# Fitting an antibody to an archaeal dephospho-CoA kinase

Our target was the GTP-dependent dephospho-CoA kinase of Pyrobaculum arsenaticum. The site was a stretch of loops, with adjoining helix and strand, where charged side chains lay among hydrophobic ones and exposed backbone.

Here is the target: MTCYKLSRRRDLFAFPYPLTVWRDPPRSVEVVRDFVESYDIRHIYTVGDVVTRNFLEYGLAPTSVAVDEKTRRGIKVEGLGLYKRVIRVNNPPGYITEEAWAAVEEAVEGGVLIKVDGEEDMLSLAFIKLAPPRSVVAYGHYLGALVAIPVDWYRDSILRLFNYLEQCQQKA

And here is the starting antibody Fv: VH: EVQLLESGGDLVQPGGSLRLSCAASGFTFSSYAMSWVRQAPGKGLEWVSAISGSGGRTNYADSVKGRFTISRDNSQNTLYLQMNSLRVEDTAVYICAKDWGYYYGYFDYWGQGTLVTVSS VL: DIQMTQSPSSLSASVGDRVTITCRASQGISSWLAWFQQKPGKAPKSLIYAASKLQSKVPTQFSGSGSGTDFTLTISSLQPEDFATYYCQQYYDYPYTFGGGTKVEIK

Backbone model:
């Protein structure tokens, strides 16, 4: 997969796409759990430290997770030791780097903790593109909501966001 | 450390009932699906039943459907299997297995099992 | 239901031998296949997930390969502690199903 960077229409990347849950945890996690059980979801991917902590703490264990170095500011996520495969990537703000793509490609198969040096938020797009059927990709919205994307229903709609990204230059 | 300890296996007559328990520790029990897998003496592994972390979704092998009921008590970190209308072919070691995720299907930790013998 | 056909059902080998065990699914299961080791009187132990990913603390003589319908567990150099029964398991779809097992015995 090719490196991408955010170019324009940042507002579309911040849009609260379905499913967006405007509730505090644990209720936000409970809504996603009800969806997971009702629609036979098999794979849950979380992007971001707070989302990952909430899912683990409130009873909805993710298949793989992505977190950044900002976690070190005193947030401890219990349960990360169950992810035995740890991959570190560099991913500048607004980018999906080639190494981030490779990490997500492995992570969709399960059991992976991705530790991002930089920002992890764009990795949600990589998860949405690469996740198998029966998957949900969950991340936090800047206004405090939980966004949970069921890929079977919304993958194609969300992937239109790639129209507003530029490929990174890789010429020798 | 993840630990799973089964109990309740016994000798019962055909048509009888038995309840198995599995005590879990070392992980957030309610976050993970659990399964029962059985192994008849000298035979291979057979999946029996699964339950989601909340208990909201259950599944059964056809051979036990209608006779067995899986349940869990998340406040006591305990998984159960209620077995009714037992048959000789239900004779096996019943093993508790932890799912890797909420309802993923891959089992990362297993108990030692408890023996159920169904005979006249 | 997805049937898993495992072969051979048993084999005899010496320490240091390369051992190959195969597992075939009755339909495509992508890479949603696991391998387990079980010693007599003991709980099964996870070796491989996603067809080829080595579980934590599993020795490197174990490897897995395959996708779709044909899968292989390889023990590159058999150790004394590797004499056991090995099972494949698909977790692609309900109900979860196991192969019949392969008993690896000392020659």
């Amino acid at each position: 997969m090719t490196c991408y960077k955010l170019s324009r229409r940042r507002d579309l990347f911040a849009f609260p796409y379905p499913l967006t849950v405007w509730r505090d945890p644990p209720r936000s996690v409970e809504v996603v759990r009800d969806f997971v059980e009702s629609y036979d979801i098999r794979h849950i991917y979380t992007v971001g430290d707070v989302v990952t902590r909430n899912f683990l703490e409130y009873g909805l264990a993710p298949t793989s997770v992505a977190v950044d170095e900002k976690t070190r500011r005193g947030i401890k996520v219990e349960g990360l030791g169950l992810y035995k495969r740890v991959i570190r990537v560099n991913n500048p703000p607004g980018y999906i780097t080639e190494e981030a793509w490779a990490a997500v490609e492995e992570a969709v198969e399960g059991g992976v903790l991705i530790k991002v040096d930089g920002e992890e938020d764009m990795l949600s797009l990589a998860f949405i593109k690469l996740a198998p059927p029966r998957s949900v990709v969950a991340y936090g919205h800047y206004l405090g909501a939980l966004v949970a994307i069921p890929v079977d229903w919304y993958r194609d709609s969300i992937l239109r966001l790639f129209n507003y990204l530029e490929q990174c230059q890789q010429k020798a | 450390e993840v630990q799973l300890l089964e109990s309740g296996g016994d000798l019962v007559q055909p048509g009888g009932s038995l309840r198995l328990s599995c005590a879990a520790s070392g992980f957030t029990f309610s976050s993970y699906a659990m399964s029962w897998v059985r192994q008849a003496p000298g035979k291979g592994l057979e999946w029996v039943s699964a339950i989601s972390g909340s208990g909201g979704r259950t599944n059964y092998a056809d051979s036990v459907k209608g006779r067995f009921t899986i349940s869990r008590d998340n406040s006591q970190n305990t998984l159960y299997l209620q077995m009714n209308s037992l048959r000789v072919e239900d004779t096996a070691v019943y093993i508790c297995a932890k799912d890797w995720g909420y309802y993923y299907g891959y089992f990362d930790y297993w108990g030692q099992g408890t023996l159920v013998t169904v005979s006249s | 239901d997805i049937q898993m056909t495992q072969s051979p059902s048993s084999l005899s080998a010496s320490v240091g031998d390369r051992v190959t065990i195969t597992c075939r699914a009755s339909q495509g299961i992508s890479s949603w296949l696991a391998w387990f080791q079980q010693k007599p009187g003991k709980a099964p132990k996870s070796l491989i997930y996603a067809a080829s990913k080595l579980q934590s603390k599993v020795p490197t003589q174990f490897s897995g390969s395959g996708s779709g319908t044909d899968f292989t567990l390889t023990i590159s150099s058999l150790q004394p502690e590797d004499f056991a029964t090995y099972y494949c398991q698909q977790y692609y779809d309900y109900p979860y199903t196991f192969g019949g097992g392969t008993k690896v015995e000392i020659k």

Every structure and every change in binding was predicted by computer, not measured at the bench. A script chose the mutations, applying each set to the best design so far, the parent. Antibody residues carry VH or VL and are numbered sequentially along each chain; all other residues are the target's.

## The central VH loop and the VL flank

Round 1 paired VH G101A with VH Y103W, and predicted binding was greatly improved. The glycine had grazed A61, and the alanine extended that light contact to P62 and T63. The tryptophan kept the tyrosine's backbone hydrogen bond to R42, while VL D93 lost its salt bridge to R134. These contacts hardly explained so large a gain. Alanine may have stiffened the loop, but neither mutation was tested alone. This design became the parent.

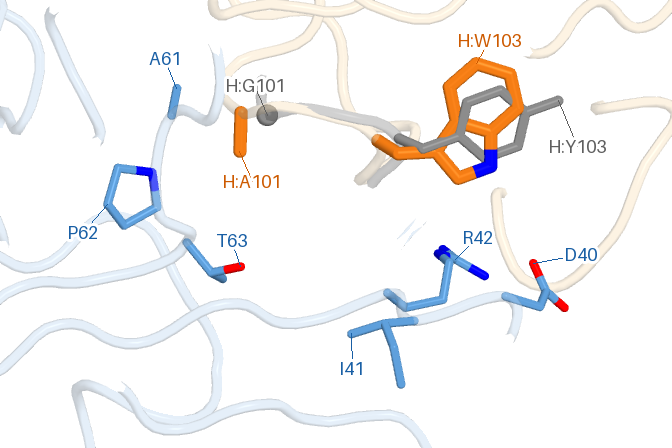
VH G101A and Y103W near target R42, A61, P62 and T63, with old side chains gray, new ones orange and target residues blue. Dashes in these pictures mark polar contacts in a single prediction; the text counts only contacts that most of the models share.

In round 2, VL A50Y left predicted binding essentially unchanged. The tyrosine lay against E109, which the alanine had only brushed, but VL W32 lost contact with R42. One contact may simply have been traded for another, and the parent stayed.

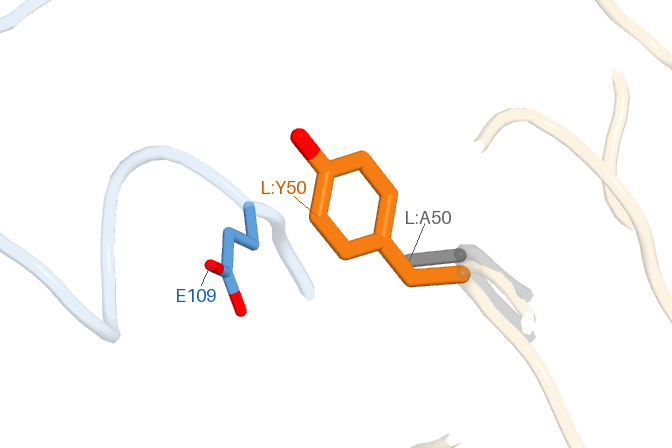
VL A50Y beside target E109.

Round 3 brought VL Q55E and S56D, and the design ran level with the parent in silico. The glutamate turned a faint contact with K84 into a salt bridge, and the aspartate rested against that lysine as the serine had. Exposed charge pairs often yield little, since both partners give up water to meet, which may have applied here. Neither mutation was kept.

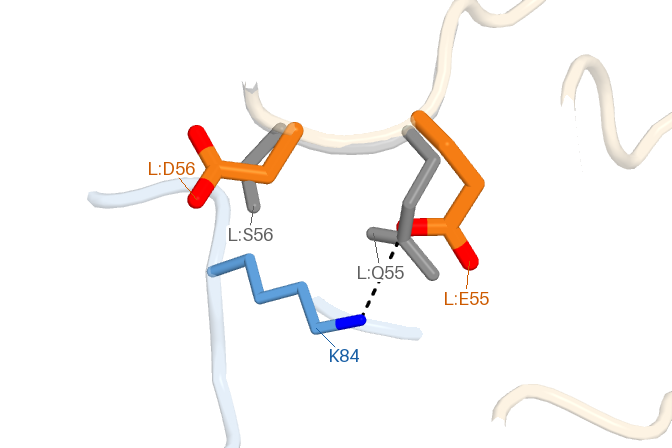
VL Q55E and S56D beside target K84.

With VH W103F, round 4 made no real difference to predicted binding. The backbone hydrogen bond to R42 gave way to a glancing contact, and VH R57 exchanged its salt bridge with D40 for a hydrogen bond to the E37 backbone. A smaller ring apparently sufficed, though the parent retained its tryptophan.

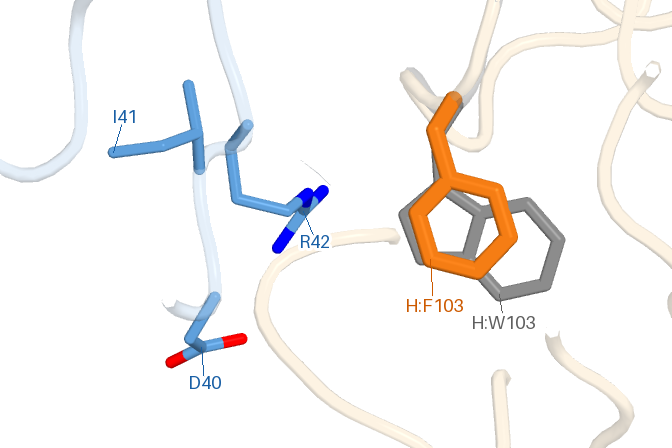
VH W103F with target D40, I41 and R42.

Round 5 tried VL Y92D and D93S, and predicted binding held steady. VL position 92 bonded to R42 through its backbone, which aspartate could do as well as tyrosine. VL position 93 had no lasting target contact before or after. The parent was unchanged.

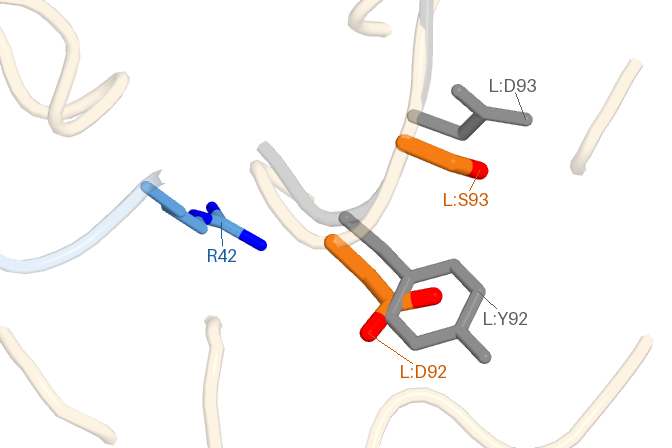
VL Y92D and D93S near target R42.

## The patch around target T63, L82 and Y83

Round 6 combined VH N59Y, VH A101F and VL Q55E, and outperformed the parent in silico. Where alanine had skimmed the surface, phenylalanine settled against P62, T63, L82, Y83 and G111. The new tyrosine just reached D40, and the glutamate paired with K84. Nearby, VH W100 gained a hydrogen bond to the L82 backbone, while VH S31 lost its bonds to the target backbone.

Covering this largely nonpolar patch with a ring was a plausible source of the gain, especially as the K84 salt bridge had brought no benefit in round 3. Still, the three mutations came together, and together they were carried forward.

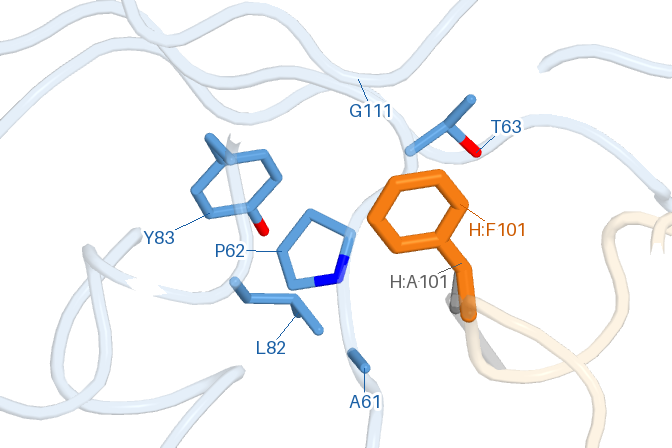
VH A101F among target P62, T63, L82, Y83 and G111.

For round 7, the mutations were VH Y59N, VH F101M and VL S56D, and predicted binding was slightly reduced. Methionine held on to T63 and Y83 but no longer sat closely against P62, L82 or G111, and the asparagine fell short of D40. A new salt bridge from the aspartate to K84 apparently did not compensate. The parent stood.

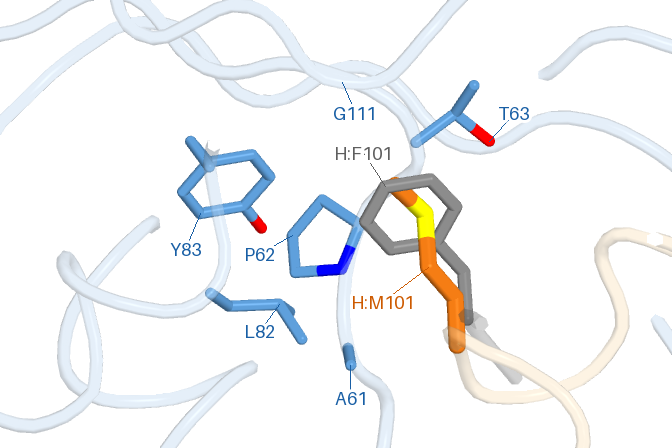
VH F101M with target P62, T63, L82, Y83 and G111.

Round 8, carrying VH Y59N, VH F101S and VL E55Q, underperformed in silico. Serine made only fleeting contact with A61, P62 and T63, and both the K84 salt bridge and the touch on D40 disappeared. VH S31 recovered its hydrogen bonds, which suggested that they were worth less than what had been removed. This near reversal of round 6 was discarded.

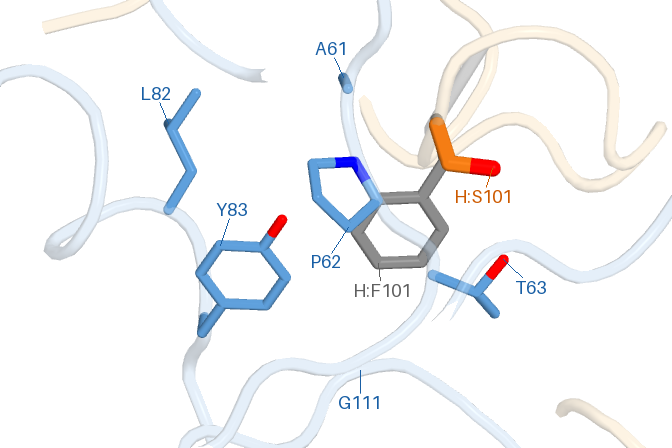
VH F101S facing target A61, P62, T63, L82 and Y83.

In round 9, VH S30D, VH F101M and VL S56D reduced predicted binding. Methionine reached T63, L82 and Y83 but lacked the ring's close fit to P62 and G111, while VL D56 again paired with K84. VH D30 merely brushed G59, as the serine had. Its charge may have been unwelcome near E57, although the contacts showed no such repulsion. Nothing was retained.

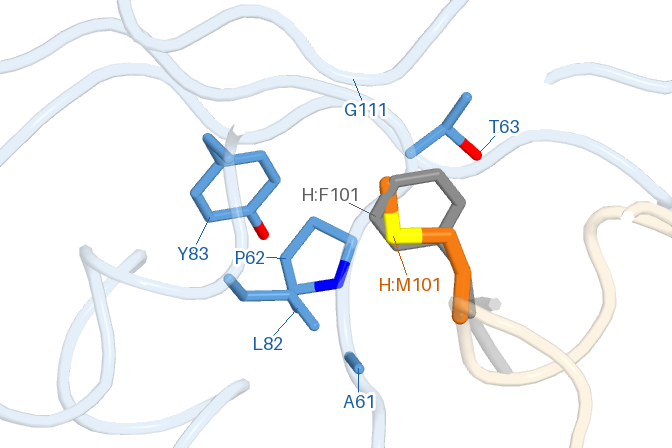
VH F101M alongside target P62, T63, L82, Y83 and G111.

Round 10 put VH F101L together with VH Y59N and VL S56D, and predicted binding was about the same. Leucine leaned on T63 and L82, the asparagine lost touch with D40, and the aspartate bridged to K84. This design differed from that of round 7 only at VH position 101, so leucine seemed to serve a little better than methionine. The extent of its contact did not explain that; perhaps a branched, less flexible side chain cost less to hold in place. The parent kept its phenylalanine.

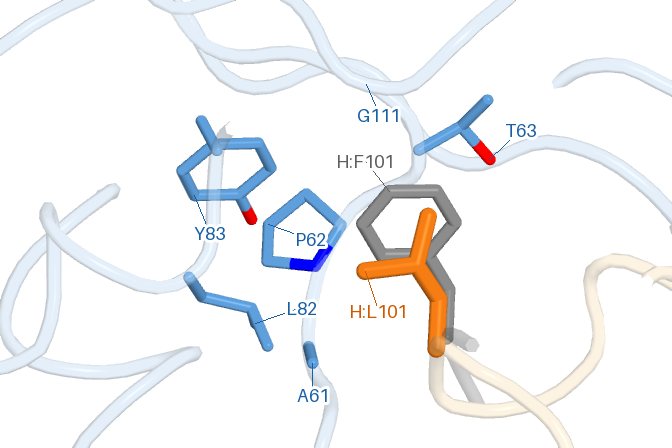
VH F101L amid target P62, T63, L82, Y83 and G111.

## The edge at target E57 and the surroundings of R42

Round 11 introduced VH T28K, S30R and W103F, and predicted binding was improved. The threonine had made no stable contact, and the serine had only grazed G59. Now lysine and arginine both donated hydrogen bonds to the E57 backbone, and the arginine also lay along Y58. Phenylalanine met V36, E37 and R42, just as tryptophan had in the parent.

Since that ring swap had been neutral in round 4, the long, basic side chains were the likelier contributors, being well suited to reach an exposed carbonyl at the end of a helix. All three mutations entered the new parent.

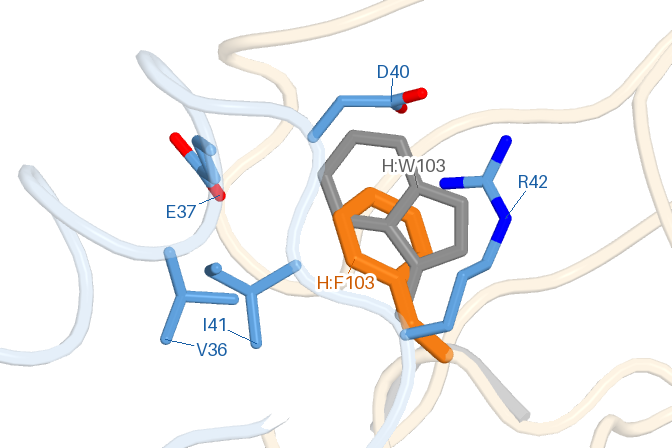
VH W103F next to target V36, E37 and R42.

Round 12 made VH K28G, S31W and F101M, and the design underperformed by a wide margin in silico. Glycine gave up the bond to E57, and methionine let go of P62. The tryptophan, replacing a serine that had rested on G59, bonded to the L56 backbone and reached E78 and G79. Meanwhile VH R30 lost Y58, and VH S52 lost its hydrogen bond to E37. The bulky newcomer may have displaced its neighbours, but the blame could not be assigned to one mutation. The parent remained.

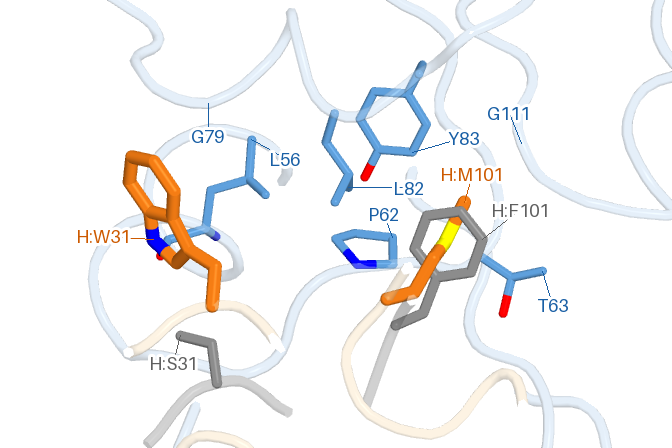
VH S31W and F101M with target L56, P62, T63, G79, L82 and Y83.

In round 13 came VL Y96E, with no appreciable change in predicted binding. Glutamate formed a salt bridge with R42, which the tyrosine had scarcely met. Elsewhere, VH K28 swapped its bond to the E57 backbone for a salt bridge with the side chain, and VH F103 slipped off V36. As in round 3, extra charge pairing brought no net advantage, and the mutation was dropped.

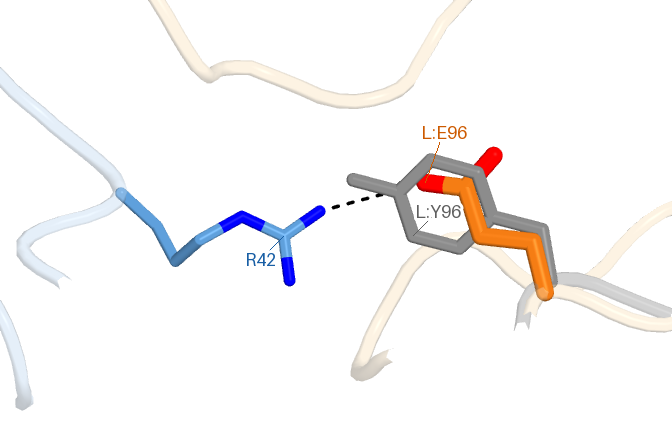
VL Y96E beside target R42.

Round 14 applied VH K28T, VH R30S and VL S56D, and slightly underperformed the parent in silico. The hydrogen bonds to the E57 backbone and the contact with Y58 vanished, while the aspartate drew closer to K84. Because VH F103 was still present, this supported a modest contribution from the basic pair, without separating its members. The variant was set aside.

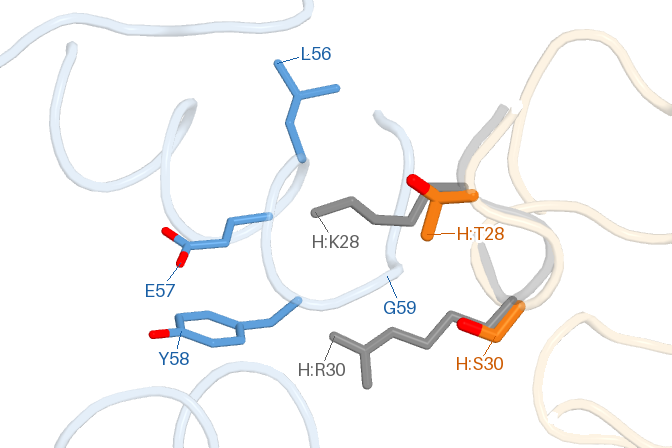
VH K28T and R30S near target L56, E57, Y58 and G59.

## The whole interface

The best design overall came from round 11: VH: EVQLLESGGDLVQPGGSLRLSCAASGFKFRSYAMSWVRQAPGKGLEWVSAISGSGGRTYYADSVKGRFTISRDNSQNTLYLQMNSLRVEDTAVYICAKDWFYFYGYFDYWGQGTLVTVSS VL: DIQMTQSPSSLSASVGDRVTITCRASQGISSWLAWFQQKPGKAPKSLIYAASKLESKVPTQFSGSGSGTDFTLTISSLQPEDFATYYCQQYYDYPYTFGGGTKVEIK

It carried VH T28K, S30R, N59Y, G101F and Y103F, plus VL Q55E. It far outperformed the starting antibody in silico, and its interface was modelled with confidence.

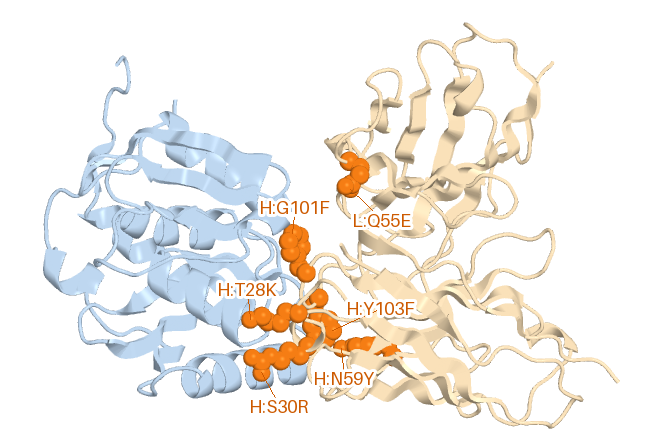
The whole final complex, with the target pale blue, the binder pale orange and side chains that differ from the start as orange spheres.

So what did this target want? The predictions favored an aromatic centre running from VH W100 to VH Y104. At VH position 101, phenylalanine covered the patch around T63, L82 and Y83; a design with leucine kept pace, whereas those with methionine or serine fell behind, always alongside other mutations. At VH position 103, either phenylalanine or tryptophan served.

Around that centre, they favored long, basic side chains at VH positions 28 and 30, reaching the E57 backbone. The best design also bonded VH Y59 to D40 and paired VL E55 with K84, though neither was shown to help alone. VH S52, S54 and Y102 held E37, and VL W32 and K53 met E109, but these positions were never varied.

The predictions argued against combinations that put an acid at VH position 30, or bulk at VH position 31 with glycine at VH position 28. They gave little reason to add VL acids merely to gain salt bridges with K84 or R42.